# Designing a nanobody against FAD assembly factor SdhE

Target, SdhE from Alphaproteobacteria: MTDDTEIQRKKLRIRAWRRGFKEADLILGRFADARLDGLSPAEVDDFERLLDENDADIYAWIIGKEPTPDQFDGPVMDALKGFRVDADAAFGDGPKE

Starting nanobody, numbered sequentially along the chain: QVQLVESGGGMVQPGGSLRLSCAASGFTVRDNSMHWVRRAPGKGPEWVSTISPIEGLTYYADSVKGRFTISRDNAKNTLYLQMNSLKPEDTALYYCAKLRPLKSLTERYEVYWGQGTQVTVSS

Computed backbone of the complex, before any changes:
Amino acid sequence: MTDDTEIQRKKLRIRAWRRGFKEADLILGRFADARLDGLSPAEVDDFERLLDENDADIYAWIIGKEPTPDQFDGPVMDALKGFRVDADAAFGDGPKE
Amino acid sequence: QVQLVESGGGMVQPGGSLRLSCAASGFTVRDNSMHWVRRAPGKGPEWVSTISPIEGLTYYADSVKGRFTISRDNAKNTLYLQMNSLKPEDTALYYCAKLRPLKSLTERYEVYWGQGTQVTVSS
């Protein structure tokens, strides 16, 4: 139900920021701030499953230090990997004038 | 419409302090992560600090940790950066920033920027 998904999104935003170290907080928290409201209910469920995993493992998958397990290989993980690159580039370009 | 307006920059001697402000409109600072980014002459942008919407969570680049403090005043919808023990390498145009919320996984990430406020640290 849409209301249940909105409650889920609110909880996941908190969870995304409250990880175990700075790099994970920033990637997952910023991703949640930018993307979470735009995810479909199925994608929100996938993100929730991912956030149940160990923070060091999630980070290693996102940055490509470890291969992504098959069960997490999909649109949300692809977006997280792309978010890191795109967010770094967006800040790296600075203000567009 | 989202607008960010930085202020509080200026010229100071090494070891001095400044407090930057970023007045926000079109969204609530309380509910959003907010960022400070700086651009030094001849260099690309450098992330400085982030404040999370989650209370108590702040983040700093190693180069400024212990000297800079990010904060916000939710009643004024304003972001702050307190800069202490300033060094010549802190000389830069300082921007506050917010990521634009996206509607789908296929949209490109965009950043809302202010116009920036100049900080110059020199003898």

All structures and binding outcomes here are computed predictions rather than measurements.

## CDR3 and CDR2 against the target's helices

Problem: Does the L99Q+K103L variant weaken or strengthen the binder's predicted association with the target?

Solution: It strengthens it and becomes the running best. In the binder's CDR3, L99 rests against target R30, A34, F83 and F91. Glutamine leaves the two phenylalanines, keeps the other contacts and hydrogen-bonds to the backbone of target R30. Binder position 103 only grazes target G38 either way. The new bond is a plausible source of the gain, although neither change is tested alone.

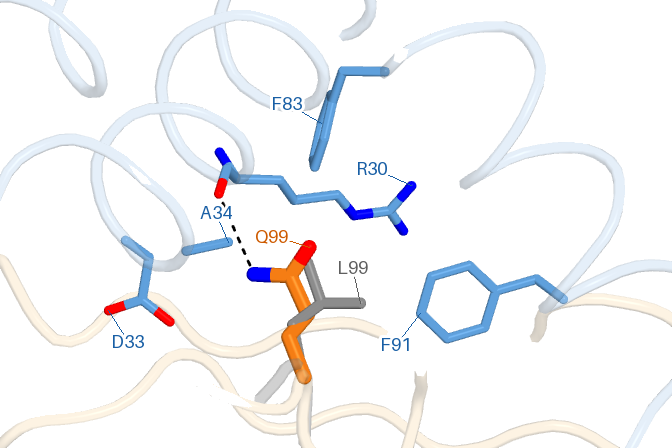
L99Q, with the old side chain gray, the new one orange, and target R30, D33, A34, F83 and F91 blue. Only one of the repeated predictions is pictured each time, with dashes for its possible hydrogen bonds; the text goes by what most predictions agree on, which may be fewer bonds.

Problem: Tell me plainly whether R30S+Y109P helps or harms predicted binding.

Solution: It harms it, so the running best stands. The binder's own position 30, in CDR1, has no lasting target contact as arginine or serine. Binder Y109 lies along target F83, D86, A87 and A90, whereas proline merely brushes target R35, F83 and D86. Losing the ring's broad surface is the likelier cause.

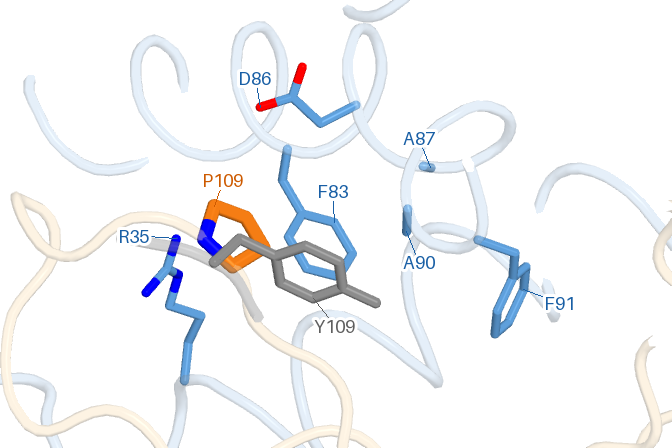
Y109P beside target R35, F83, D86, A87 and A90.

Problem: Estimate whether Y59K+L102E improves, impairs or maintains binding.

Solution: It is predicted to impair binding severely. In CDR2, binder Y59 contacts target W17, K22, D25 and L26 and hydrogen-bonds to D25. In CDR3, L102 leans on target R35 and shares a backbone hydrogen bond with target A34. The variant cannot be placed reliably, so its contacts are unknown. Putting charges at these two packing positions may be costly, but either could be responsible.

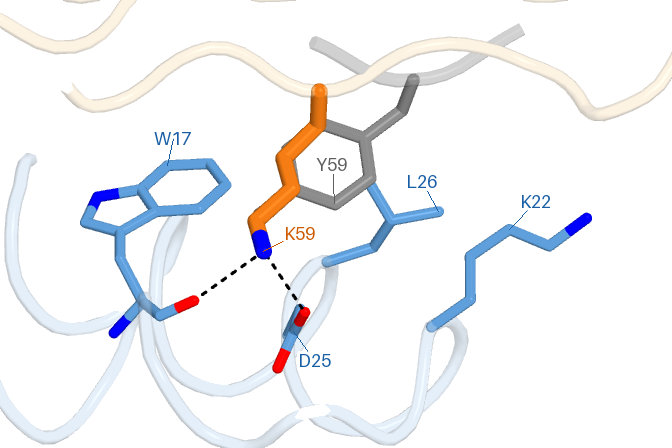
Y59K with target W17, K22, D25 and L26.

Problem: True or false: the Y109W variant would outperform the running best in predicted binding.

Solution: False, it would underperform. Tryptophan keeps the tyrosine's contacts with target F83, D86, A87 and A90 and reaches F91 too, but binder Q99 loses touch with target A34. The larger ring may disturb the neighbouring part of CDR3.

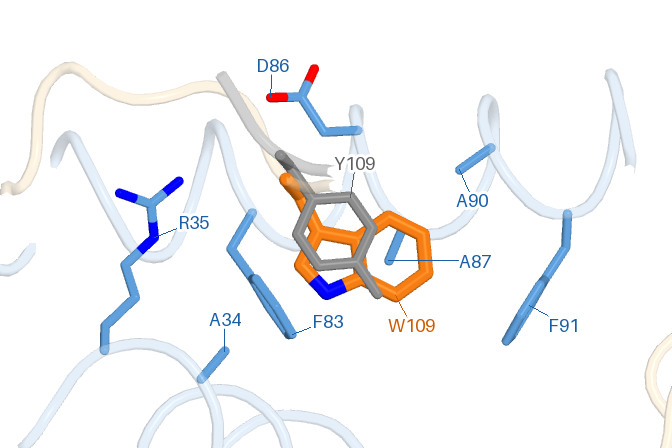
Y109W among target A34, F83, D86, A87, A90 and F91.

Problem: Does E55I weaken or strengthen the modelled association?

Solution: It weakens it greatly. Binder E55, in CDR2, forms a salt bridge with target R18, a charge that isoleucine can lie against but cannot balance. Binder I54 also leaves target I14 and W17, and binder T50 loses its hydrogen bond to target R30. Glutamate may therefore help position the whole loop.

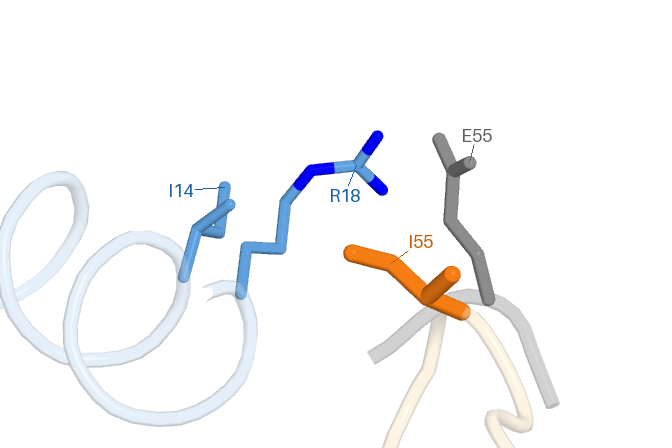
E55I near target I14 and R18.

Problem: Plainly, does E55D+Y109P help or harm computed binding?

Solution: It harms it badly. Aspartate preserves the salt bridge with target R18, while proline retains only target F83 from the tyrosine's patch. The fall is larger than with R30S+Y109P, hinting that the shorter acid adds a cost of its own despite having the same charge.

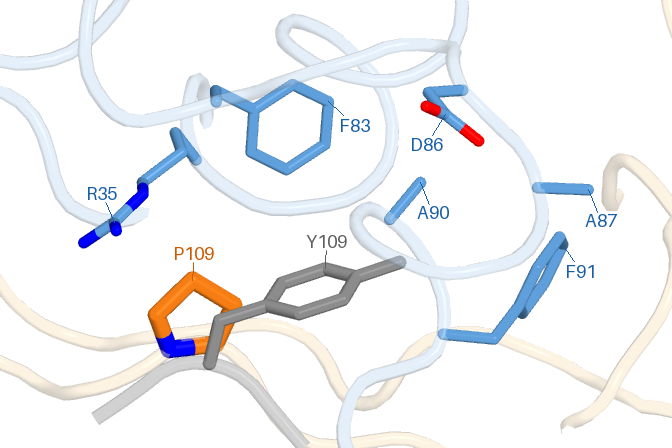
Y109P facing target F83, D86, A87 and A90.

## Around target W17, R30 and D33

Problem: Estimate whether S33I+S104D improves, impairs or maintains binding.

Solution: A large impairment is predicted. In CDR1, binder S33 hydrogen-bonds to target D33 through both side chain and backbone. Isoleucine touches target W17, R30 and D33 but makes neither bond. In CDR3, S104D loses a backbone hydrogen bond to target R35, despite offering an opposite charge. Both sites give up polar contacts, so both may contribute.

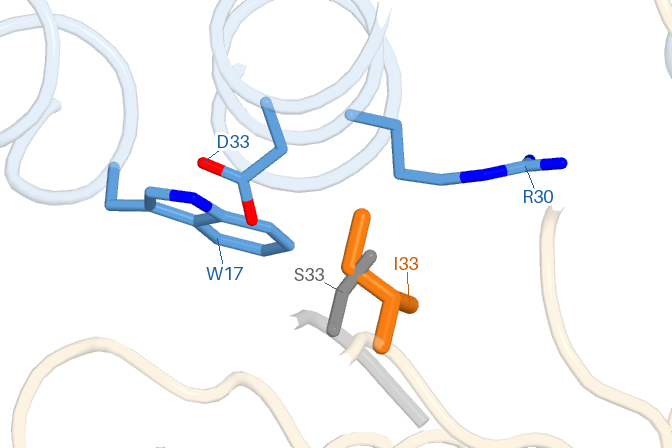
S33I beside target W17, R30 and D33.

Problem: True or false: Y59Q+L103N is expected to bind better than the running best.

Solution: False, it is expected to bind far worse, and no dependable arrangement of the complex emerges. Binder L103 only skims target G38, while Y59 spans target W17, K22, D25 and L26. Suspicion therefore falls on Y59Q, since glutamine can form hydrogen bonds but lacks a broad aromatic face.

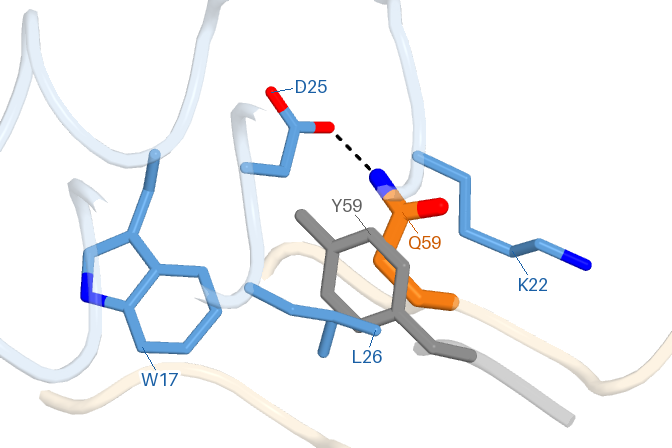
Y59Q with target W17, K22, D25 and L26.

Problem: Does I54W+Y59H weaken or strengthen the predicted association?

Solution: It weakens it sharply, and the binder shifts on the target. Binder I54 nestles against target I14 and W17, but tryptophan finds no stable partner. Histidine at binder position 59 touches and hydrogen-bonds to target W17 while giving up K22, D25 and L26. Extra bulk at one site and shorter reach at the other may together unseat CDR2.

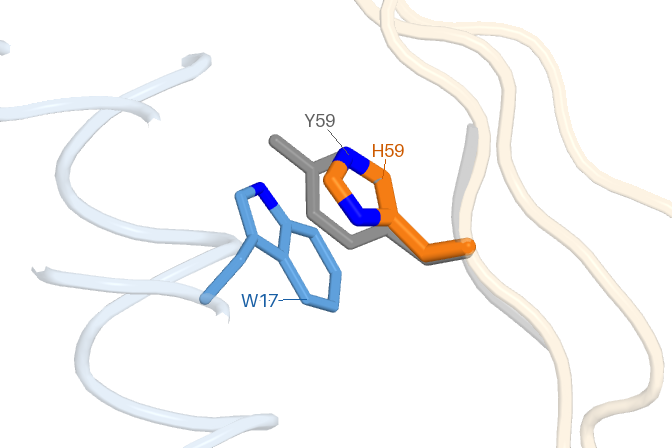
Y59H near target W17, with the old binder laid onto the new pose.

Problem: Tell me plainly whether I54M+Q99Y helps or harms modelled binding.

Solution: It harms it greatly. Methionine keeps the isoleucine's contacts with target I14 and W17. Tyrosine reaches target F83 and F91 but forfeits the glutamine's hydrogen bond to the backbone of target R30. That trade looks unfavorable, although this pair alone cannot clear the methionine.

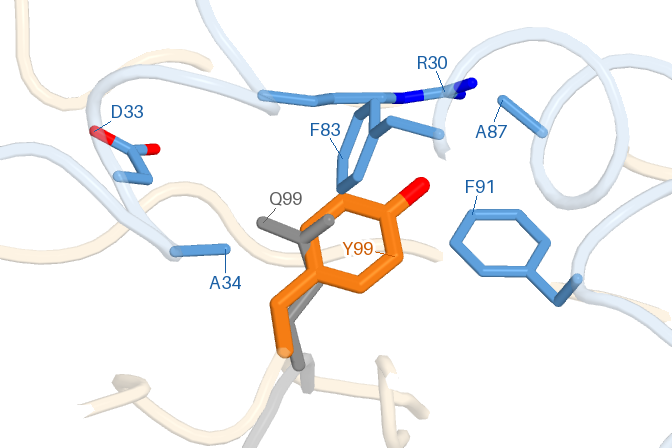
Q99Y among target R30, A34, F83 and F91.

Problem: Would you estimate that S52V+P101E improves, impairs or maintains binding?

Solution: It is predicted to improve binding, and both changes join the running best. Binder position 52 stays against target W17, whose ring may suit nonpolar valine better than serine. Binder P101 hardly meets target A34, and its replacement sits near the like charge of target D37. Binder Y59 gains a hydrogen bond to the backbone of target W17, while binder S33 loses its contact with W17 and its backbone bond to target D33. These mixed contacts do not settle which change helps.

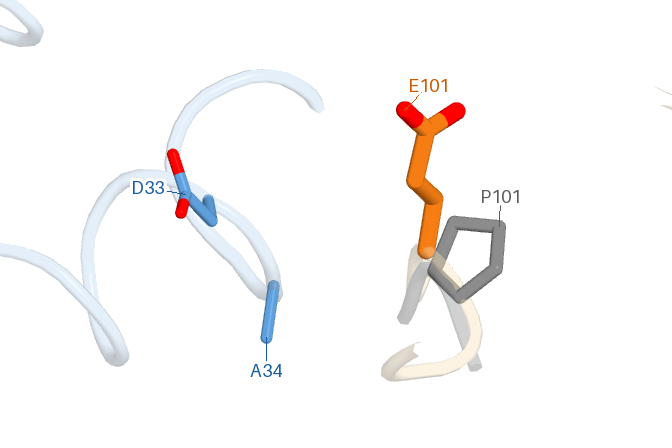
P101E beside target D33 and A34.

Problem: True or false: E55S+L103V would outperform the running best in computed binding.

Solution: False, it would fall far behind. Binder E55 now only brushes target R18, and serine has no persistent contact. Valine at binder position 103 grazes target G38 as leucine does. As with E55I, binder I54 comes away from target I14 and W17, again suggesting that E55 supports its neighbour's placement.

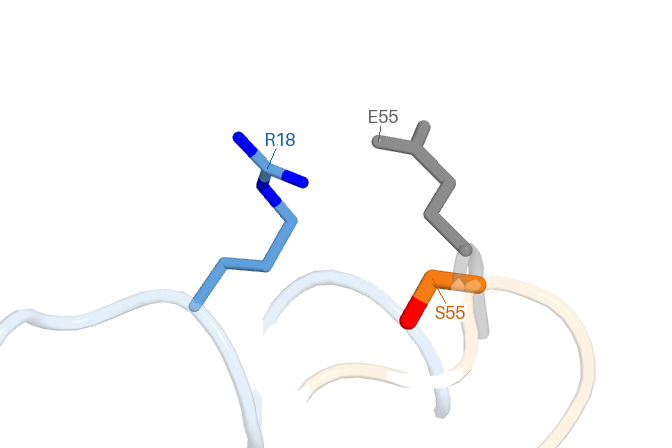
E55S near target R18.

Problem: Does I54G+E110K weaken or strengthen the predicted association?

Solution: It weakens it drastically, leaving no trustworthy model of the complex. Glycine removes the binder side chain that covers target I14 and W17 and may loosen CDR2. Binder E110, in CDR3, has no regular partner on the target, though reversing its charge could matter indirectly.

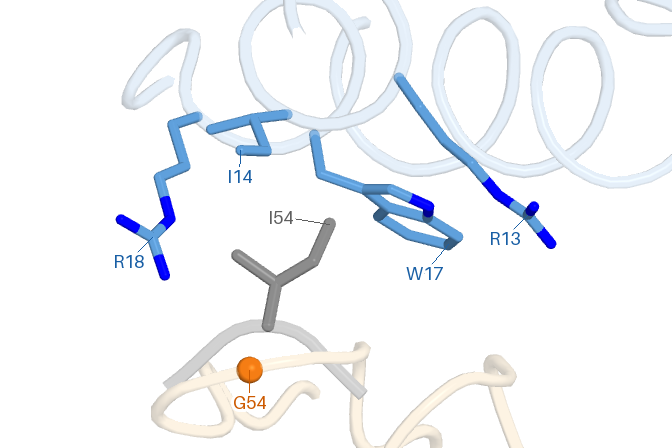
I54G with target R13, I14, W17 and R18.

## Around target D33 to R35 and F83 to F91

Problem: With S52V+P101E in place, does Y109W help or harm predicted binding?

Solution: It harms it, this time severely. Tryptophan adds target A90 and F91 to the tyrosine's contacts with F83, D86 and A87. However, binder Q99 again leaves target A34, and the binder's framework W47 loses both its packing and its backbone hydrogen bond with target F91. The larger ring may compete with the framework for F91.

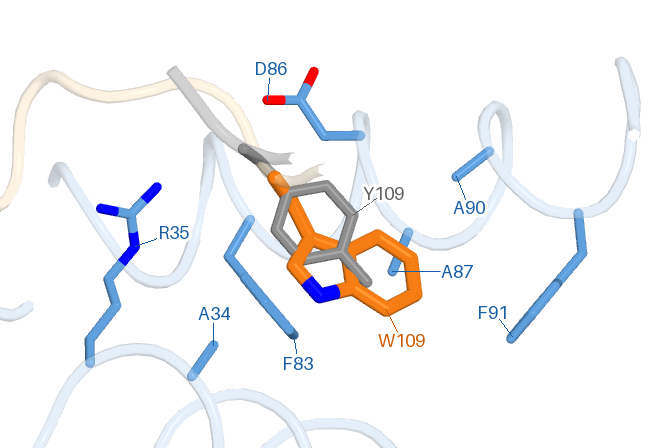
Y109W against target F83, D86, A87, A90 and F91.

Problem: Estimate whether Q99Y alone improves, impairs or maintains binding.

Solution: It is expected to impair binding greatly. Tyrosine keeps contact with target R30 and A34 and adds F91, but the hydrogen bond to the R30 backbone disappears, as does the backbone bond between binder W47 and target F91. The change is thus damaging without I54M, which suggests that a slim polar amide fits here better than a large ring.

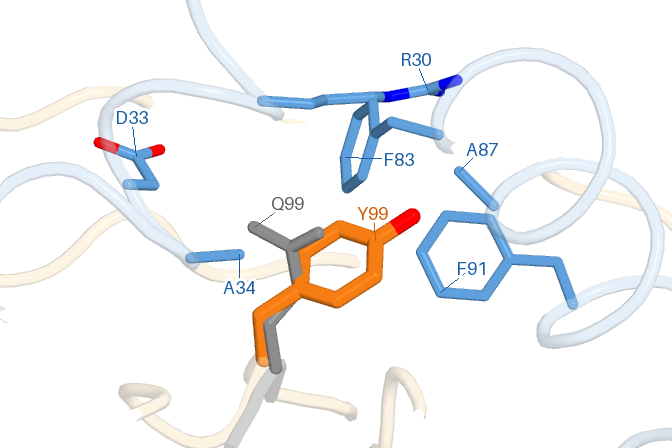
Q99Y beside target R30, A34 and F91.

Problem: True or false: the L102G variant would outperform the running best in modelled binding.

Solution: True, and it becomes the running best. Glycine gives up the leucine's contact with target R35 but keeps the backbone hydrogen bond with target A34. Binder L103 now makes its own backbone bond to A34, although binder Q99 loses contact there, and binder E101 settles against target D33 despite their like charges. Glycine's flexibility probably lets the CDR3 backbone fit this helix more closely.

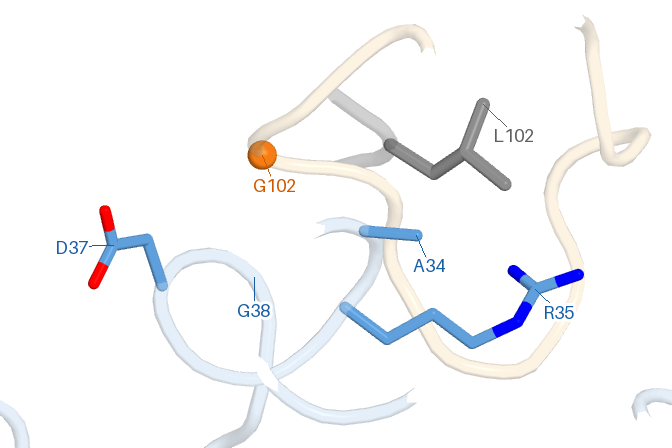
L102G alongside target A34, R35, D37 and G38.

Problem: Does V111L weaken or strengthen the computed association?

Solution: It weakens it. Binder V111, in CDR3, scarcely reaches target A90 and F91, and the longer leucine packs against both. Meanwhile, binder Q99 loses its hydrogen bond and packing with target R30. The local gain seems to cost a more useful contact elsewhere in the loop.

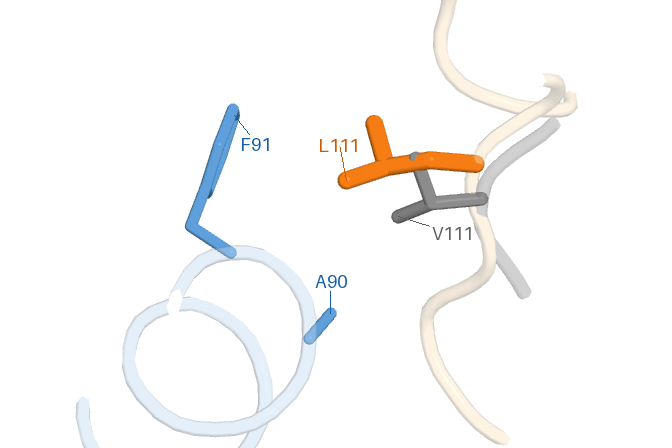
V111L next to target A90 and F91.

Problem: Tell me plainly whether S33Y+V111I helps or harms predicted binding.

Solution: It harms it badly, and the binder's placement becomes uncertain. The small binder S33 hydrogen-bonds to target D33, where tyrosine may be too large. Isoleucine also adds bulk at binder position 111, near target A90 and F91. Without reliable new contacts, crowding remains a guess.

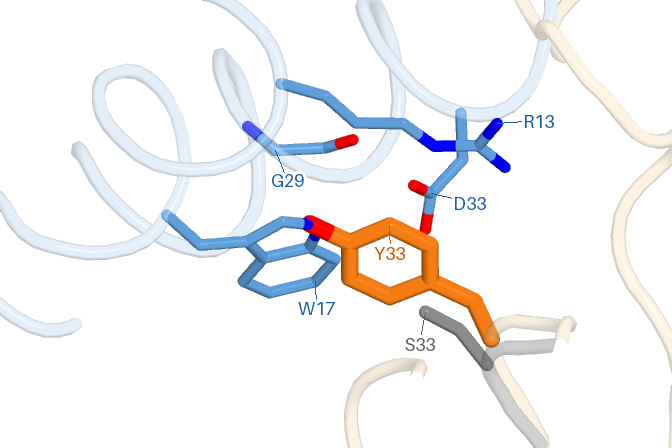
S33Y near target R13, W17, G29 and D33, with the variant laid onto the earlier design's pose.

Problem: Estimate whether L103F+L105F improves, impairs or maintains binding.

Solution: It is predicted to impair binding heavily. Binder F103 lies against target A34 and R35 but lacks the leucine's backbone bond to A34. Binder L105 sits among target L39, E43, P75, V76 and A79, and phenylalanine there gains R35 while losing P75 and V76. The rigid rings may fit this surface less well than leucines, though their effects cannot be separated.

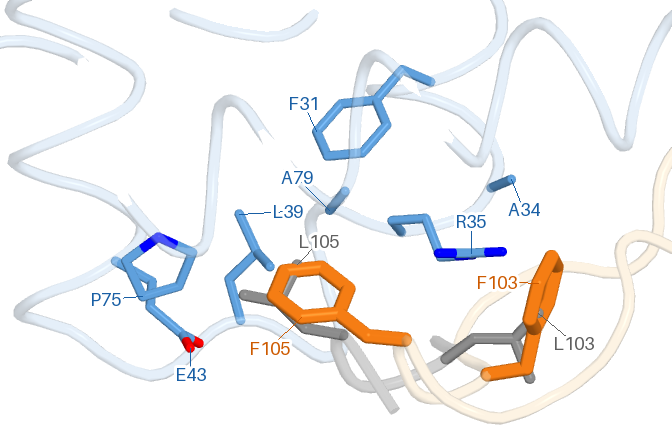
L103F+L105F among target A34, R35, L39, E43, P75 and A79.

## The whole interface

The best design overall carries S52V+L99Q+P101E+L102G+K103L. It has a confidently modelled interface and is predicted to bind far better than the starting nanobody.

Its sequence: QVQLVESGGGMVQPGGSLRLSCAASGFTVRDNSMHWVRRAPGKGPEWVSTIVPIEGLTYYADSVKGRFTISRDNAKNTLYLQMNSLKPEDTALYYCAKQREGLSLTERYEVYWGQGTQVTVSS

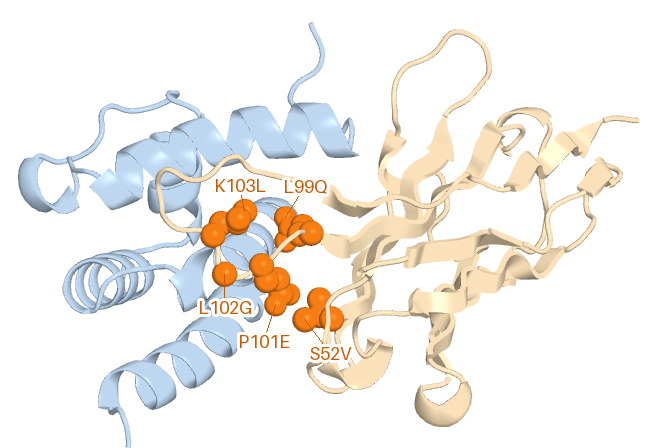
The whole final complex, with the target pale blue, the binder pale orange, and side chains that differ from the start as orange spheres.

What does SdhE want from a binder? Around target W17, the predictions favor aliphatic side chains at binder V52, I54 and L57, with glutamate kept at 55. They favor tyrosine at binder position 59, which both packs and hydrogen-bonds to target D25, and a small serine at 33 to bond with target D33.

In CDR3, they favor glutamine at 99 for the backbone of target R30, and glycine at 102, with the backbones of both 102 and 103 bonding to target A34. Binder L105 suits the largely nonpolar patch around target L39 and V76, and binder Y109 suits target F83 and D86. Binder E101 forms a salt bridge with target R13 but lies near target D33 and D37, so its own value is uncertain. The binder's framework also contributes, with V37, P45 and W47 around target F91 and D62 paired with target K22.

The predictions disfavor extra bulk at binder positions 99, 109 and 111, where added contact with target F91 comes with losses elsewhere. They also disfavor variants that replace Y59 or pull I54 off target W17. On this surface, they generally reward preserving hydrogen bonds over enlarging side chains.